The target is human Toll-like receptor 5 (TLR5).

Target sequence: YKYDAYLCFSSKDFTWVQNALLKHLDTQYSDQNRFNLCFEERDFVPGENRIANIQDAIWNSRKIVCLVSRHFLRDGWCLEAFSYAQGRCLSDLNSALIMVVVGSLSQYQLMKHQSIRGFVQKQQYLRWPEDLQDVGWFLHKLSQQI

Starting nanobody, numbered sequentially along the chain: EVQLVESGGGLVQPGGSLRLSCAASGFTFSDYAMGWFRQAPGQEREFVALISWSGGSTDYSDSAKGRFTISRDNAKNTVYLQMNSLKPEDTGVYFCAAVEYIYDSSETYDYWGQGTQVTVSS

Structure prediction before any mutation:
């Protein structure tokens, strides 16, 4: 694989993703970090079809991390990427898709979205912590699943 | 149009107390964590306190622990900072800020107030 993980997130979340995740995980942000990550704002090919870039990112990455926020759920491209990555996981027999819920989203709110409903029903997701003291532990746990 | 309006700043003697308020409008207040940051002259903005969207979790900087209490009233769209045992090093402009996801880096916050001056001096 070209990448350890593709991070799929809404562009509205980019500042948080950069500061909370990329700076601690991505090798291009620090040589002390562990992972060669892919994300749209840096790694997508300008001028190419957006769906083609998403599909290439999913197939060239060992893991797919979907950062499910309310912005993610309002973005048709993010939901399409989730559905496409889910199809890859079924064909590969390996769980490559990691779902991370961020923000004040209840299970009831998540269940309204057909694309993610299977993961939500099985409680197959991580949740960004509500307590700041747990952020370091969350990053360690996420790193173990990548 | 999102607005965060701080109030309650002022001049106080060392050992005194102040209660800051921040009134929020233009967004769904209960979906956001709220934070207080402060900035002394010539220094960068520093984290003071954070409260989760439900109020169920609070976090403080080392300098604020034991002296400051953050709280919120989601019915009034207001967050508070009770500051006790104030010291001259607490002097600065205090900013209210809103973020959807818990983090203490000022760069991640979506909305900011204008700030209220707190001066601790004899």
């Amino acid at each position: 694989y070209k990448y350890d993980a593709y991070l799929c997130f809404s562009s509205k979340d980019f500042t948080w993703v950069q500061n909370a995740l990329l700076k601690h995980l991505d090798t291009q942000y620090s040589d002390q970090n562990r992972f060669n990550l892919c994300f749209e704002e840096r790694d997508f090919v300008p001028g190419e079809n957006r769906i083609a870039n998403i599909q290439d990112a999913i197939w060239n990455s060992r893991k797919i991390v979907c950062l499910v926020s309310r912005h993610f759920l309002r973005d048709g491209w993010c939901l399409e990427a989730f559905s496409y990555a889910q199809g890859r996981c079924l064909s590969d027999l390996n769980s490559a898709l990691i779902m991370v819920v961020v923000g004040s989203l209840s299970q009831y709110q998540l269940m309204k979205h057909q694309s993610i409903r299977g993961f939500v029903q099985k409680q197959q997701y991580l949740r960004w912590p509500e307590d700041l003291q747990d952020v370091g532990w969350f990053l360690h746990k996420l790193s173990q699943q990548i | 149009e999102v607005q965060l309006v701080e109030s309650g700043g002022g001049l106080v003697q060392p050992g005194g107390s102040l209660r800051l308020s921040c009134a929020a409008s233009g967004f769904t207040f209960s979906d956001y964590a709220m934070g207080w940051f402060r900035q002394a002259p010539g220094q960068e903005r520093e984290f003071v306190a954070l409260i989760s969207w439900s109020g169920g979790s609070t976090d403080y900087s080392d300098s604020a622990k034991g002296r400051f209490t953050i709280s919120r009233d989601n019915a009034k769209n207001t967050v508070y900072l009770q500051m006790n045992s104030l010291k001259p090093e607490d002097t600065g402009v205090y900013f209210c800020a809103a973020v959807e996801y818990i983090y203490d880096s000022s760069e991640t916050y979506d909305y900011w107030g204008q700030g209220t001056q707190v001066t601790v001096s004899s």

Every structure and every effect on binding described here is computed rather than measured.

## Mutant 1: positions 53 and 107

The nanobody receives arginine in place of Trp53 in CDR2 and glycine in place of Glu107 in CDR3, and predicted binding is slightly weaker. Trp53 lies against target Gly103, Ser104 and Glu130. Arginine reaches the same residues, hydrogen-bonding to the Gly103 backbone and forming a salt bridge with Glu130, while glycine gives up a salt bridge to target Lys23. The new polar contacts apparently do not offset the losses, and the starting design remains the parent.

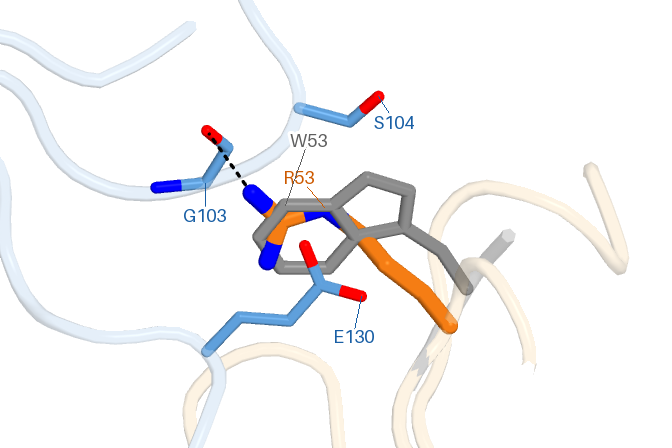
Arginine in place of Trp53 beside target Gly103, Ser104 and Glu130, with the old side chain gray, the new one orange and target residues blue. Dashes in these pictures mark polar contacts in a single prediction; some don't hold up in repeat predictions, and the text doesn't count them.

## Mutant 2: positions 105 and 107

Glutamate in place of Ser105, with glycine in place of Glu107, is predicted to be slightly advantageous. Position 105 stays peripheral, brushing target Leu132 instead of Asn19, and the salt bridge to target Lys23 again disappears. Binder Tyr103 gains a hydrogen bond to target Asn19, which may help, although other contacts are lost. Both mutations are carried forward.

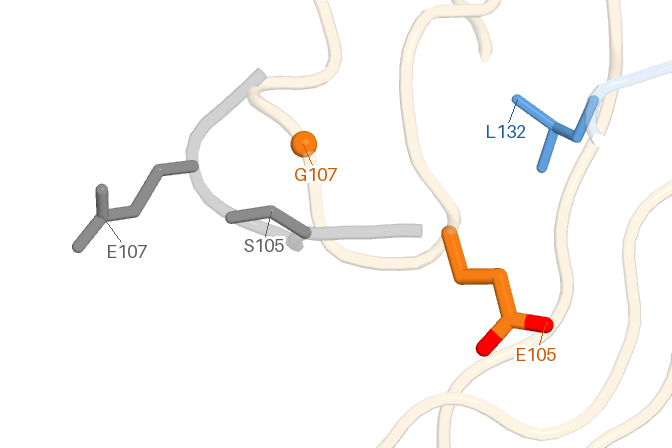
Glutamate in place of Ser105 and glycine in place of Glu107, with target Leu132 and the old binder superimposed on the new pose.

## Mutant 3: positions 54 and 105

With arginine in place of Ser54 in CDR2 and serine in place of Glu105, predicted binding is weaker. Ser54 hydrogen-bonds to target Glu130 through both backbone and side chain, and arginine exchanges these bonds for a salt bridge. Position 105 only grazes target Leu132 either way. A small hydroxyl may suit this carboxylate better than a long, flexible cation. The parent is retained.

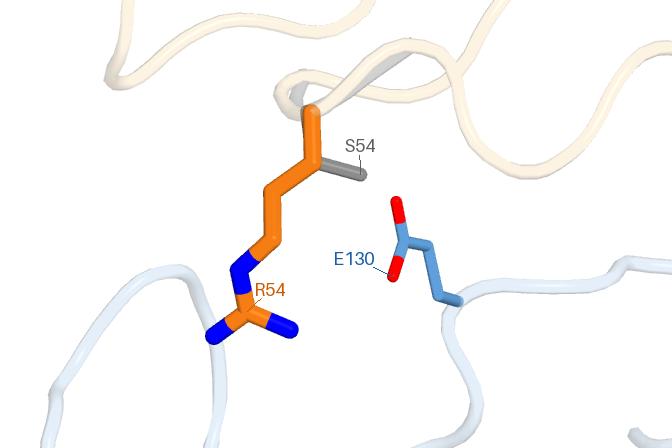
Arginine in place of Ser54 beside target Glu130.

## Mutant 4: positions 102 and 105

Arginine in place of Ile102 and serine in place of Glu105, both in CDR3, are together predicted to be damaging. Arginine preserves the backbone hydrogen bond to target Trp128 and the packing against Leu132, but binder Tyr103 loses its bond to target Asn19. A bulky, charged residue may fit poorly beside leucine, though the contacts do not establish this. Neither mutation is kept.

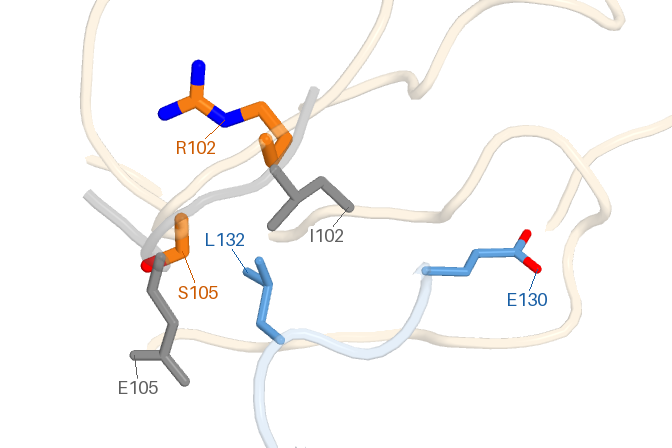
Arginine in place of Ile102 and serine in place of Glu105, with target Glu130 and Leu132.

## Mutant 5: positions 105 and 108

This mutant has alanine in place of Glu105 and glutamate in place of Thr108, and its predicted binding is slightly stronger. Thr108 has no persistent partner in the parent, whereas glutamate rests against target Thr15. Alanine remains at the edge of target Leu132. Either the added contact or the removal of charge near leucine could contribute. This mutant becomes the parent.

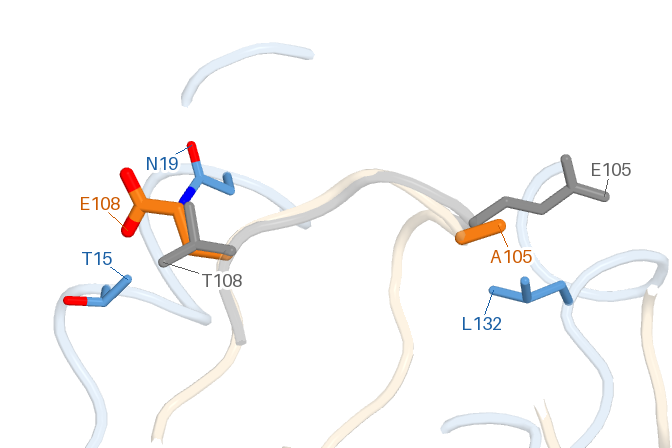
Alanine in place of Glu105 and glutamate in place of Thr108, with target Thr15, Asn19 and Leu132.

## Mutant 6: positions 103, 105 and 108

Phenylalanine in place of Tyr103, serine in place of Ala105 and threonine in place of Glu108 weaken predicted binding. The ring still covers the target helix at Trp16, Asn19 and Ala20, but lacks the hydroxyl and loses the hydrogen bond to Asn19. Position 108 also loosens its contact with target Thr15, so either loss may matter. The parent stands.

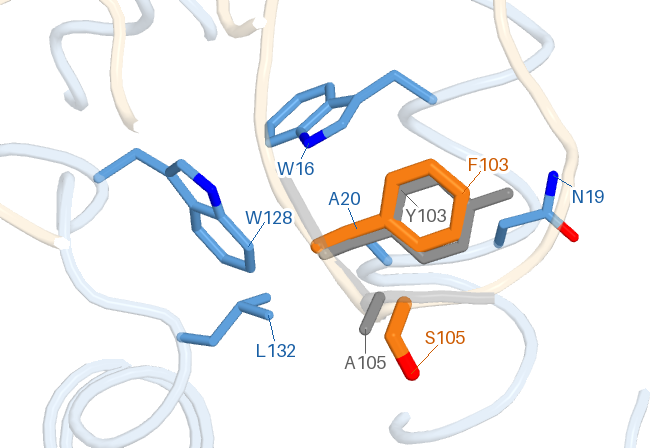
Phenylalanine in place of Tyr103 and serine in place of Ala105, with target Trp16, Asn19, Ala20, Trp128 and Leu132.

## Mutant 7: positions 100, 105 and 108

Threonine in place of Glu100 in CDR3 accompanies serine in place of Ala105 and threonine in place of Glu108. Predicted binding is far weaker. Glu100 forms a salt bridge with target Arg70 and a hydrogen bond with His71, and the shorter, neutral threonine makes neither. Positions 105 and 108 keep their contacts, so losing the carboxylate is the likeliest cause. The mutant is discarded.

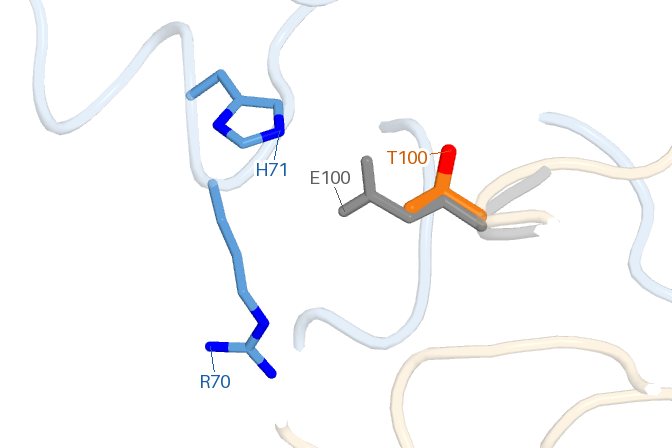
Threonine in place of Glu100, with target Arg70 and His71.

## Mutant 8: positions 30, 105 and 108

Aspartate in place of Ser30 in CDR1, again with serine in place of Ala105 and threonine in place of Glu108, is predicted to be slightly damaging. Both residues at position 30 merely skim target Ser104. The clearest difference is that position 108 leaves target Thr15, which may explain the small decline. The parent is unchanged.

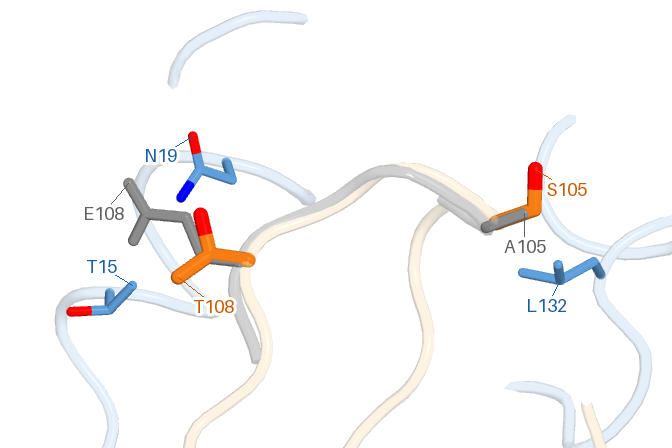
Serine in place of Ala105 and threonine in place of Glu108, with target Thr15, Asn19 and Leu132.

## Mutant 9: positions 102, 105 and 108

When threonine in place of Ile102 joins serine in place of Ala105 and threonine in place of Glu108, predicted binding is slightly stronger. Threonine, branched like isoleucine but smaller, keeps the backbone bond to target Trp128 and the contact with Leu132. Binder Tyr101 gains packing against target Asp13 and Ser69, and binder Glu100 no longer sits near the like charge of Asp13. These shifts may outweigh the lost bond between binder Tyr103 and target Asn19. All three mutations enter the parent.

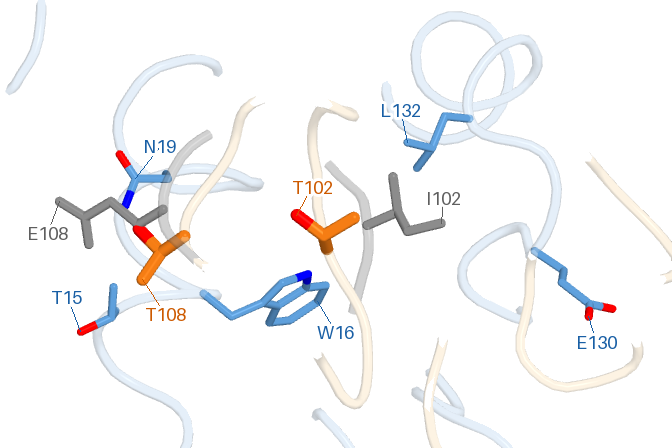
Threonine in place of both Ile102 and Glu108, with target Thr15, Trp16, Asn19, Glu130 and Leu132.

## Mutant 10: positions 57 and 102

Arginine in place of Ser57 in CDR2, with isoleucine in place of Thr102, is predicted to be severely damaging. Serine sits against target Asp131, while arginine forms a salt bridge with it and leans on Glu130. However, binder Ser54 loses its backbone bond to target Glu130, suggesting that the larger residue disturbs CDR2. Binder Glu100 also returns close to target Asp13. Both mutations are dropped.

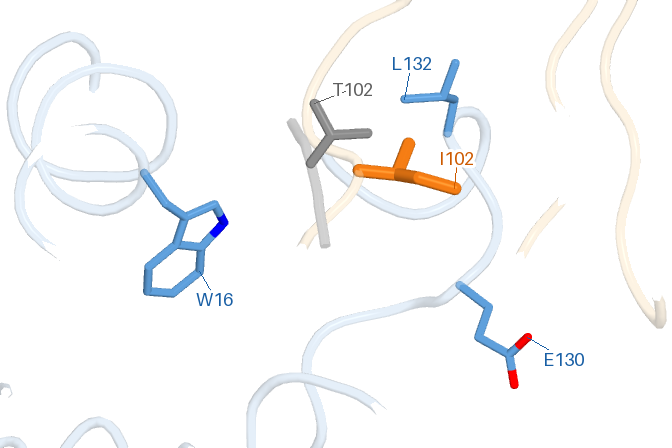
Isoleucine in place of Thr102, with target Trp16, Glu130 and Leu132.

## Mutant 11: positions 57, 59 and 102

The mutations are threonine in place of Ser57, tyrosine in place of Asp59 and isoleucine in place of Thr102. Predicted binding is weaker. Thr57 maintains contact with target Asp131, and Tyr59, at a previously unengaged CDR2 position, hydrogen-bonds to target Asp131 and the Leu132 backbone. Against these gains, binder Glu100 again approaches target Asp13, and binder Tyr101 leaves target Ser69. The extra bonds appear insufficient to compensate, and the parent is kept.

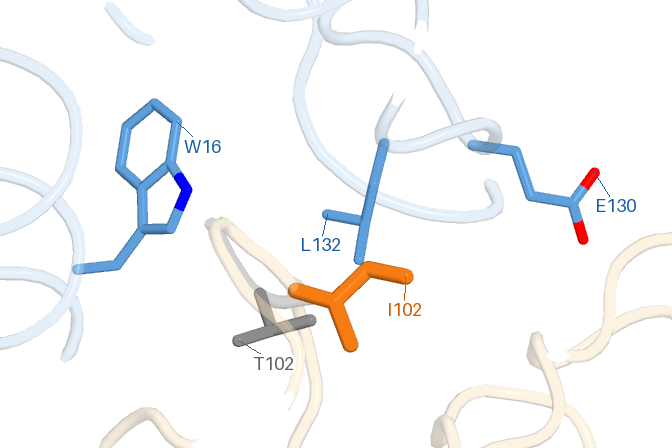
Target Trp16, Glu130 and Leu132 around isoleucine in place of binder Thr102.

## Mutant 12: positions 31 and 102

Glutamate in place of Asp31 in CDR1 and isoleucine in place of Thr102 give weaker predicted binding. The longer acid keeps the salt bridge to target Arg70 but loses the hydrogen bond to target Ser104, so aspartate may better fit both partners. Binder Tyr101 also loses packing, and the return of isoleucine could share responsibility. Neither mutation is adopted.

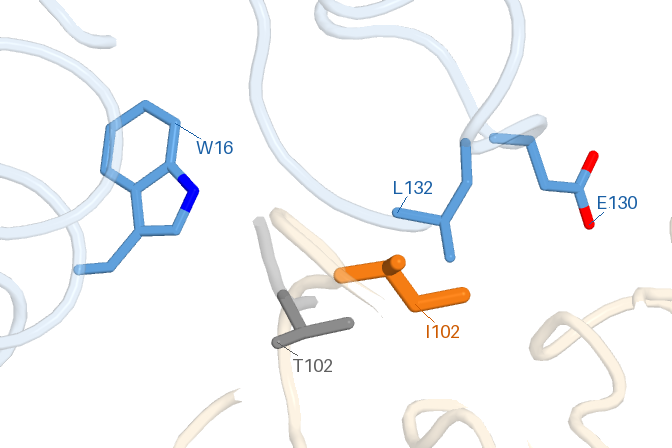
Isoleucine in place of Thr102, shown alongside target Trp16, Glu130 and Leu132.

## Mutant 13: positions 102 and 103

With isoleucine in place of Thr102 and leucine in place of Tyr103, predicted binding is much weaker. Leucine contacts target Trp16 and Ala20, whereas tyrosine covers Asn19 and Ala20. Two backbone hydrogen bonds vanish, from binder position 102 to target Trp128 and from binder Ser54 to target Glu130. Isoleucine keeps the Trp128 bond in other mutants, suggesting that the aromatic ring helps position CDR3. The parent stays.

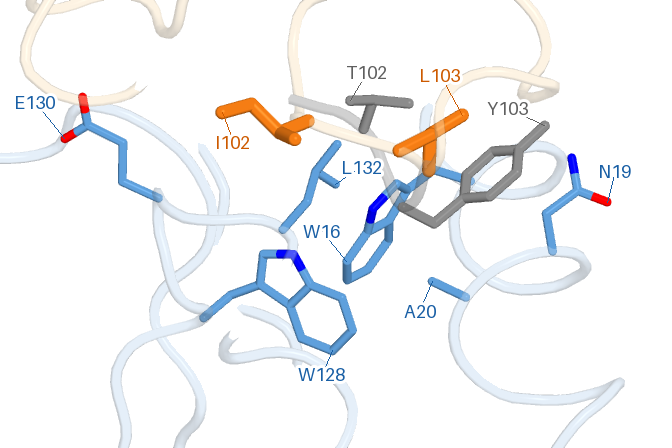
Isoleucine in place of Thr102 and leucine in place of Tyr103, with target Trp16, Asn19, Ala20, Trp128, Glu130 and Leu132.

## Mutant 14: positions 33, 53 and 105

Tyrosine in place of both Ala33 and Trp53, with alanine in place of Ser105, is predicted to be advantageous. Ala33 in CDR1 makes no lasting contact, but tyrosine hydrogen-bonds to the backbone of target Glu130 and packs against Glu130 and Leu132. Tyr53 retains tryptophan's partners, and position 105 stays marginal. Tyr33 is a plausible source of the gain, though it is not tested alone, and binder Glu100 loses its bond to target His71. This mutant becomes the parent.

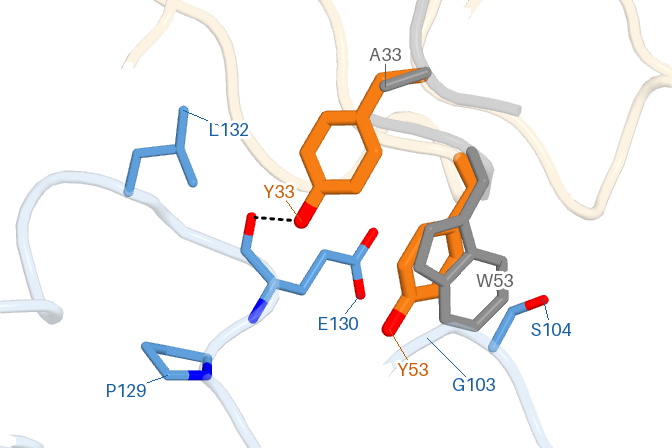
Tyrosine in place of both Ala33 and Trp53, with target Gly103, Ser104, Pro129, Glu130 and Leu132.

## Mutant 15: positions 53, 102 and 105

Histidine in place of Tyr53, tyrosine in place of Thr102 and methionine in place of Ala105 make predicted binding far weaker. His53 gains a backbone bond to target Glu130 but packs only against Ser104, and Met105 finds no stable partner. Tyr102 keeps threonine's contacts, yet binder Glu100 loses its salt bridge to target Arg70, and binder Tyr101 separates from target Asp13. Bulk at 102 may displace these neighbors. The parent is retained.

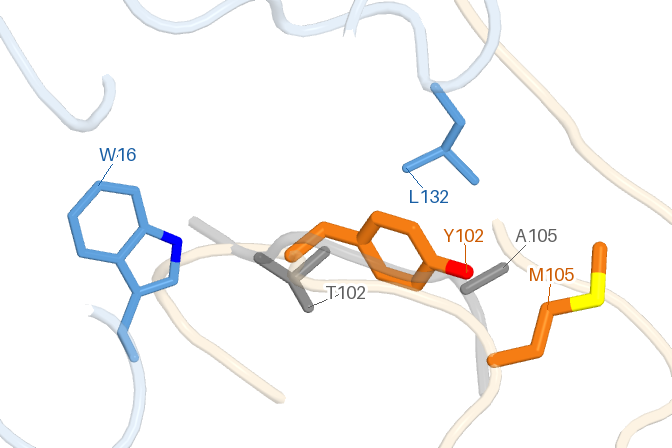
Tyrosine in place of Thr102 and methionine in place of Ala105, with target Trp16 and Leu132.

## What the predictions favor

Mutant 14 is the best design, with a confidently modeled interface and far stronger predicted binding than the starting nanobody. Its new residues are Tyr33, Tyr53, Thr102, Ala105 and Gly107.

Final sequence: EVQLVESGGGLVQPGGSLRLSCAASGFTFSDYYMGWFRQAPGQEREFVALISYSGGSTDYSDSAKGRFTISRDNAKNTVYLQMNSLKPEDTGVYFCAAVEYTYDASGTYDYWGQGTQVTVSS

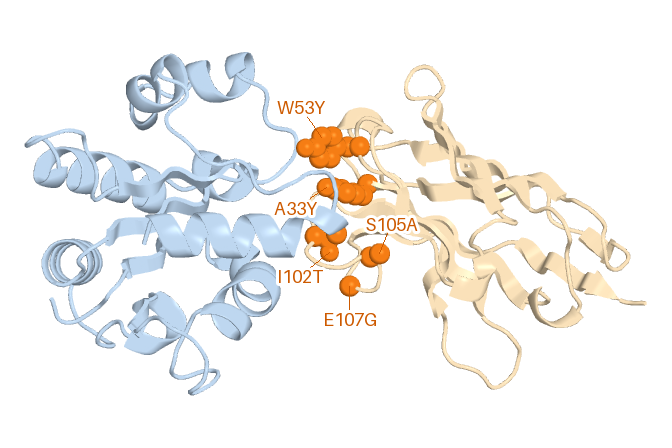
The final complex, with TLR5 pale blue, the nanobody pale orange and side chains that differ from the start as orange spheres.

The predictions favor acidic binder residues, Asp31 and Glu100, facing target Arg70, and aromatic Tyr101 and Tyr103 along the target helix spanning Asp13 to Ala20. Between these tyrosines, a compact threonine is preferred, bonding through its backbone to target Trp128. Around target Glu130, Asp131 and Leu132, the favored binder combines tyrosines at 33 and 53 with small serines at 52, 54 and 57. Binder positions 105, 107 and 108 appear more permissive.

Because mutations come in groups, individual effects remain inferences. With that caution, the predictions argue against arginine at binder positions 53, 54 or 57 despite the salt bridges it forms, against bulky residues at 102, and against replacing Asp31, Glu100 or Tyr103. They favor adding contacts that leave the Arg70 salt bridges and the backbone hydrogen bonds intact.